Mutations in a minibinder against a SnoaL-like protein

The target is a SnoaL-like protein from Geodermatophilaceae.

Target sequence: MTDARTLAERLFEVIDSHRWADVTTVLHLDAEMSSPFGDRLSIAAWLDVNRSFAAACPDGSHTITDVVDAGVRFAIEGIWTGTHTDPMAGPAGVVPPTGRSVVLPFCGIATRRDERILRDRLPRPADDARPARNAARAGSRPVTSTPPPTRSSR

Starting binder: MAKKTFEELKKEAQELIKEIAKLDLAIAFFAFGELMFFTGKFFKQPDPKPTPEDVKKLEELVEKFKKELEELKKEAA

A model of the two together, with the target as the first chain:
């Protein structure tokens, strides 16, 4: 049985290498995925979200910082990093590239079946995904800021 | 109508996101996602037409983005 870290690494490798056609080697065909912006996404909708952010930040990368493996269910914490070198485009419009870098912490709880991810959930209090502005002021106008997670869904 | 339309508010939100992105990309990405999911339901469903409640919620989102941008400008000054 594949452990939780290995499943998460496989998913993030597919996302980070932009190998979108390989997603069903990691996601169960019946998967319902989530993103920081919405839950119960079909694989197709989830791919649209991830393609938009991957296209905006071609160097996007997920780093796992912790895993809590509870068997069928597991939790992943990590950090997503990226540089906004390309336009981010979608139903919300187009954001021209800014050249800025971003570091975003993330966490999620997943359910596995048949060595694949069947479902994930991101815990979402109303403002939990946004950095605290007072905490972000250290160093004033940083070119890059270190910490926290990706906005990509898992 | 004296009030802004749904489409005028959406465009205003988009312009605010572009301005936020110049100052804080992480906040801009969250704002983009919020607007994408809020408005995307109207693109993927041929109906419903926005209700007055939908217009009011979008007004609130625009005001949220205005406040975020103003705070970022203070920090950048």
């Amino acid at each position: 049985m594949t452990d939780a870290r290995t499943l998460a690494e496989r998913l993030f490798e597919v996302i980070d290498s932009h190998r979108w056609a390989d997603v069903t080697t990691v996601l169960h065909l019946d998967a319902e995925m989530s993103s920081p912006f919405g839950d119960r996404l079909s694989i197709a909708a989830w791919l649209d979200v991830n393609r938009s952010f991957a296209a905006a930040c071609p160097d996007g990368s997920h780093t796992i910082t912790d895993v809590v493996d509870a068997g069928v269910r597991f939790a992943i914490e990590g950090i997503w990093t990226g540089t906004h070198t390309d336009p981010m485009a979608g139903p919300a419009g187009v954001v021209p590239p800014t050249g800025r870098s971003v570091v975003l912490p993330f966490c999620g709880i997943a359910t596995r079946r048949d060595e694949r991810i069947l479902r994930d959930r991101l815990p979402r209090p109303a403002d939990d995904a946004r950095p605290a502005r007072n905490a972000a002021r250290a160093g004033s106008r940083p070119v890059t800021s270190t910490p926290p997670p990706t906005r990509s869904s898992r | 109508m004296a009030k802004k339309t749904f489409e005028e508010l959406k465009k205003e939100a988009q312009e605010l996101i572009k301005e936020i992105a110049k100052l804080d990309l992480a906040i801009a990405f969250f704002a983009f996602g919020e607007l994408m999911f809020f408005t995307g339901k109207f693109f993927k469903q041929p109906d419903p037409k926005p209700t007055p409640e939908d217009v009011k919620k979008l007004e609130e989102l625009v005001e949220k983005f205005k406040k975020e941008l103003e705070e970022l400008k203070k920090e950048a000054a």

All structures and outcomes here are computed, not measured.

1. With F32I and A76P, predicted target engagement is reduced relative to the starting design, and no reliable pose emerges. The binder's F32, in helix 2, originally rests against target M88, A89, A92 and V95, which isoleucine may cover poorly. A76 makes no steady contact, but proline could disturb helix 3. Both mutations are dropped.

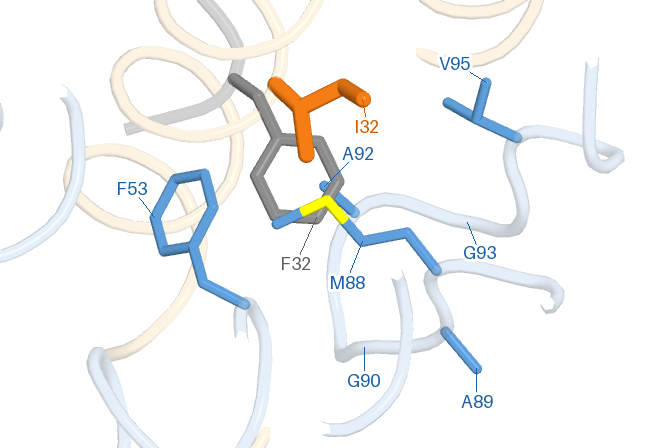
F32I near target M88, A89 and V95, with the old side chain gray, the new one orange and target residues blue. Here and below, any dashes link polar atoms that lie close in one sampled model; the discussion ignores those that don't recur across predictions.

2. F37R with E71K, compared with the starting design, is predicted to reduce affinity. The binder's F37, in helix 2, lies against target F37, G38, L41 and V49, a nonpolar patch probably ill suited to arginine. E71K, in helix 3, puts a positive charge where glutamate touches target R133. The new pose is uncertain, and neither mutation stays.

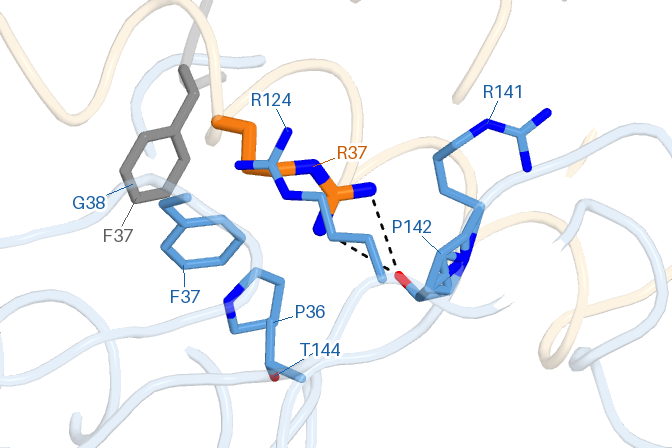
F37R with target P36, F37 and G38.

3. F29I and L72E are evaluated together, and the predicted effect on binding is unfavorable. F29, in helix 2, sits among target F53, C57, W80, H84 and M88, where a short, branched side chain may fit badly. L72, in helix 3, only grazes target R133. No dependable pose separates their effects, and both are discarded.

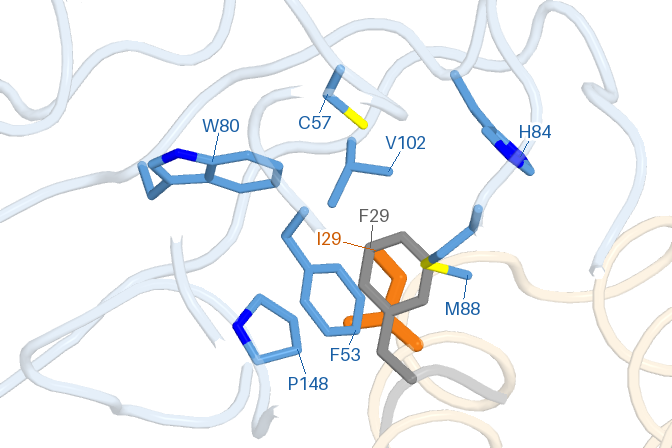
F29I with target F53, W80 and M88.

4. Consider I17Y with F37M, a pair predicted to hurt binding. Tyrosine adds bulk in helix 1, where I17 just brushes target V95, while flexible methionine replaces the ring beside target L41 and V49. With no trustworthy pose, the cause stays open, and the starting design stands.

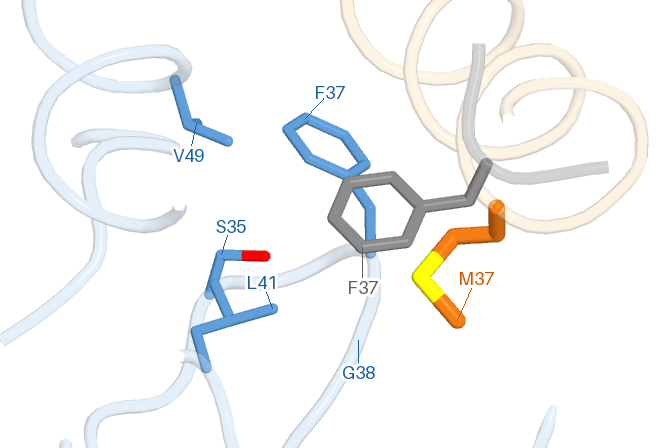
F37M, laid onto the earlier pose, with target F37, L41 and V49.

5. Adding K22E and L25R is expected to make binding weaker. K22, in helix 1, hydrogen-bonds to target R100 through backbone, which glutamate could also do. L25, in helix 2, nestles against target H84, R100 and V102, so arginine there might be repelled by R100. No clear pose confirms this, and neither is kept.

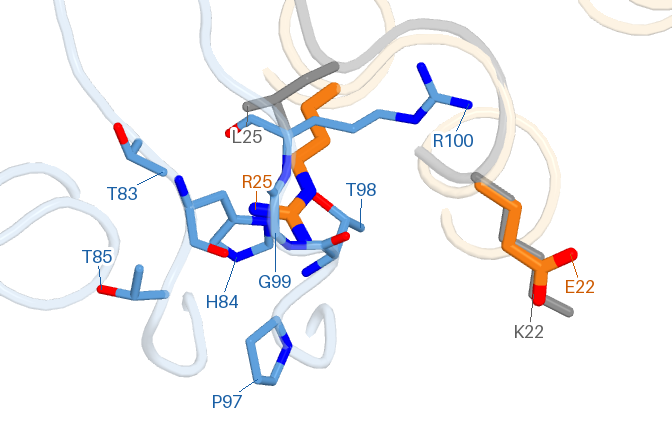
L25R and K22E, laid onto the earlier pose, with target H84 and R100.

6. Should the binder carry F30D and E75A, its predicted affinity falls. Aspartate replaces a helix 2 ring that touches target F37, A129 and R130, and alanine removes a salt bridge from helix 3 to target R133. Either loss could matter, and the pose is unresolved. Both are set aside.

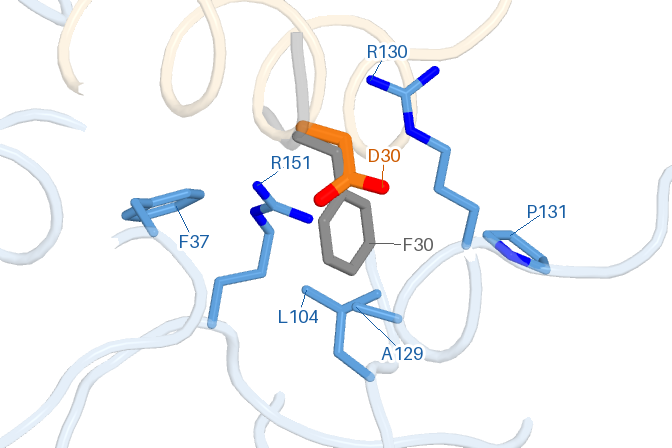
F30D, laid onto the earlier pose, with target F37, A129 and R130.

7. With L35I and E75D, predicted engagement is comparable to the starting design. In helix 2, I35 makes less contact with target A92 than leucine does, while D75 bridges to target R137 instead of R133. The pose shifts: binder I17 gains target V95 and M36 gains S52, but Q14 loses its hydrogen bond to A92 and F30 leaves A129 and R130. These changes may cancel, and the pair is not adopted.

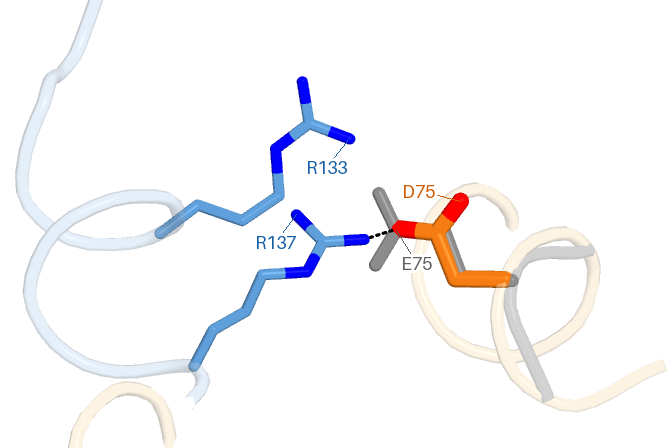
E75D with target R133 and R137, the old binder laid onto the new pose.

8. K64T with L72E is predicted to preserve affinity. In helix 3, threonine removes a positive charge near target R130, and E72 forms a salt bridge with target R137, while binder F30 loses target A129. Better charge pairing here brings no evident gain, so the starting design remains.

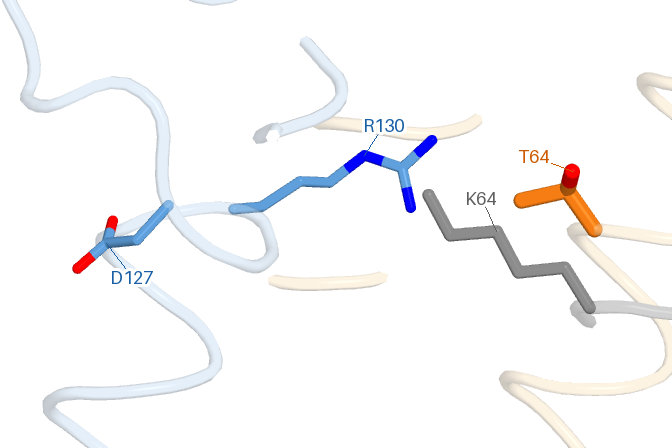
K64T with target D127 and R130.

9. For F30Q with L35F, the computed verdict on binding is unfavorable, and the pose is unreliable. Glutamine replaces the ring against target F37, and phenylalanine adds bulk beside target A92. Both polar replacements of F30 accompany a decline, suggesting a need for nonpolar packing, though neither is tested alone. The pair is dropped.

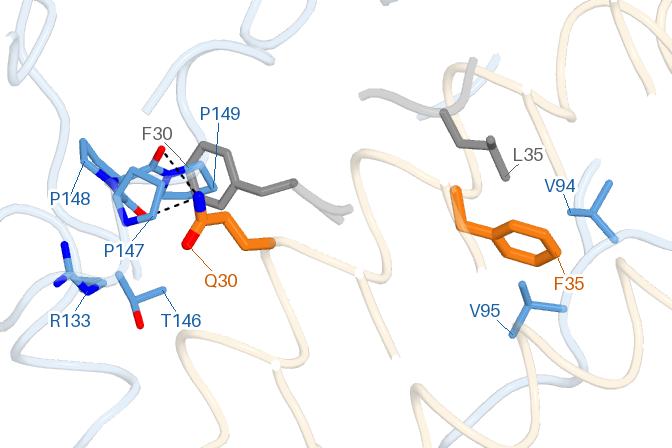
F30Q and L35F with target V94, V95 and R133.

10. Take F29M with M36F, which is predicted to help binding greatly. M29 retains target F53 and W80 but gives up C57, H84 and M88. F36, also in helix 2, keeps target V49 and P91 and adds D48. Binder Q14 loses its bond to A92, and F30 leaves A129 and R130. Unbranched methionine may fit where isoleucine does not, and the new ring may cover more surface, but the contacts hardly explain so large a gain. This becomes the best design so far.

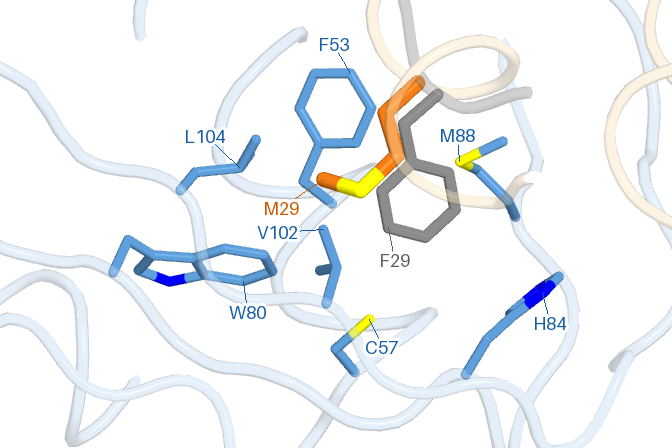
F29M with target F53, W80 and M88.

11. Adding G33Y and F36N should make binding far weaker, by prediction. In helix 2, G33 scarcely meets target F37 and F53, whereas tyrosine contacts F37, V49, S52 and F53 and hydrogen-bonds to S52 and the F53 backbone. N36 trades target D48, V49 and P91 for packing and a hydrogen bond at A92. Crowding at 33 or the missing ring at 36 may outweigh the new bonds. Neither stays.

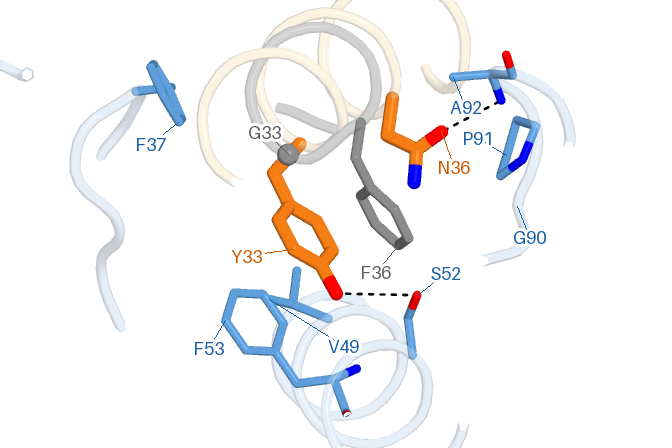
F36N and G33Y with target V49, S52, F53 and A92.

12. Should the binder carry K22T and T39W, its modelled affinity holds steady. T22 retains the backbone hydrogen bond to target R100, which apparently does not require lysine. In helix 2, tryptophan settles on target P91, which T39 only skims, without apparent benefit. Neither is carried forward.

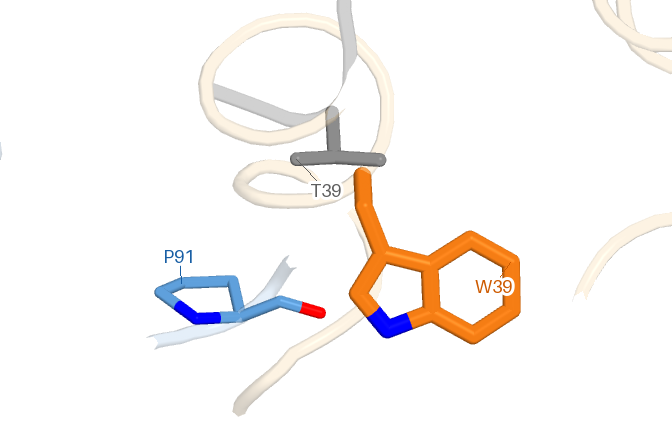
T39W with target P91.

13. With L23I and F43H, predicted engagement improves on the best design so far. I23, in helix 1, keeps the backbone bond to target R100, and H43, in helix 2, still rests on target P91. Elsewhere, binder K10 gains target A92, Q14 hydrogen-bonds to the V94 backbone, and F32 trades A92 for G90. The benefit may therefore be indirect. Both mutations are kept.

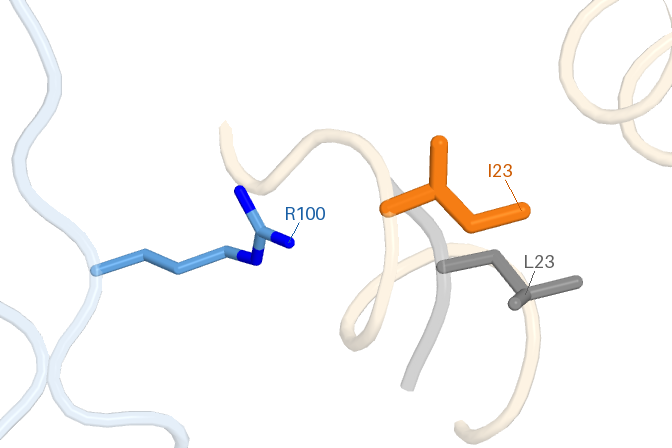
L23I with target R100.

14. E68A with E71Y, compared with the best design so far, is predicted to reduce affinity. In helix 3, position 68 has no steady contact before or after, while tyrosine loses E71's contact with target A132. The pose shifts, but these small contact changes explain little. Both are discarded.

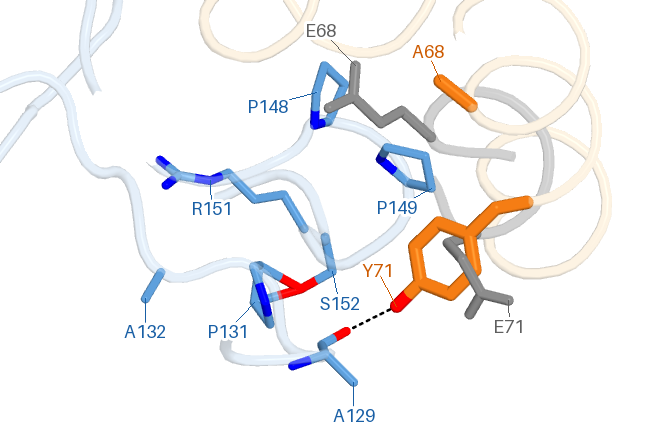
E71Y and E68A with target A129, P131 and A132.

15. K18V and F37I are evaluated together, and the predicted effect is favorable. V18, in helix 1, retains target V95 and P96, nonpolar partners suited to valine. I37 keeps target F37, L41 and V49 but loses A45. As the pose shifts, binder A21 gains a backbone bond to target R100, F30 reaches P125 and F32 reaches V95. Compact side chains may allow better seating, though neither can be credited alone. Both join the best design so far.

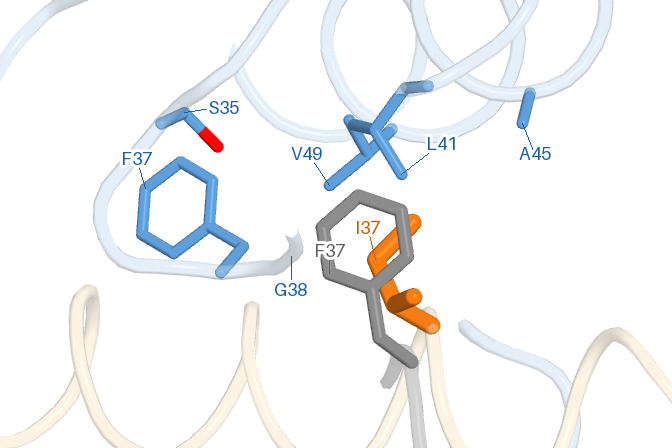
F37I with target F37, L41, A45 and V49.

16. Consider I37V with E71L, predicted to leave binding about the same. V37 holds target F37 and L41 but no longer reaches V49, a contact that seems dispensable here. Position 71 has no steady contact with either side chain. The pair is not adopted.

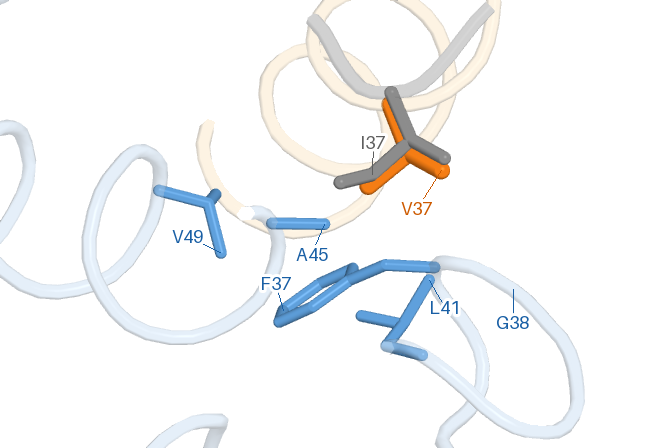
I37V with target F37, L41 and V49.

Design 15 is the best overall, carrying K18V, L23I, F29M, M36F, F37I and F43H. It has a confidently modelled interface and is predicted to bind far better than the start.

Final binder: MAKKTFEELKKEAQELIVEIAKIDLAIAMFAFGELFIFTGKFHKQPDPKPTPEDVKKLEELVEKFKKELEELKKEAA

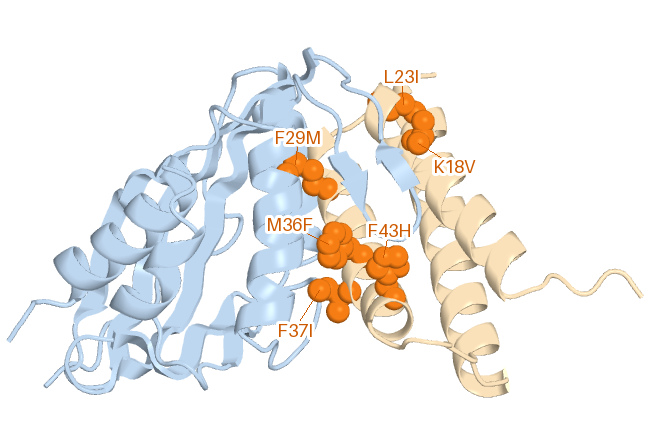
The final complex, with the target pale blue, the binder pale orange and side chains that differ from the start as orange spheres.

The predictions favor a largely nonpolar face on binder helix 2, although every preference is inferred from paired mutations. Leucine at 25 meets target H84 and V102, and methionine at 29 meets F53, W80 and M88. Phenylalanines suit 30 (against target P36, F37, L104 and P125), 32 (against F53, M88 and V95) and 36 (against V49 and P91). Position 37 accepts isoleucine or valine beside target F37 and L41.

Around this core, binder Q14 bonds to the target's V94 backbone, V18 covers V95 and P96, H43 rests on P91, and the backbone of residues 21 to 23 holds R100. Binder E68 pairs with target R124, but charge tuning on helix 3 shows no predicted gain. The predictions argue against charged or polar replacements at 25, 30, 36 and 37, isoleucine at 29 or 32, and a bulky residue at 33.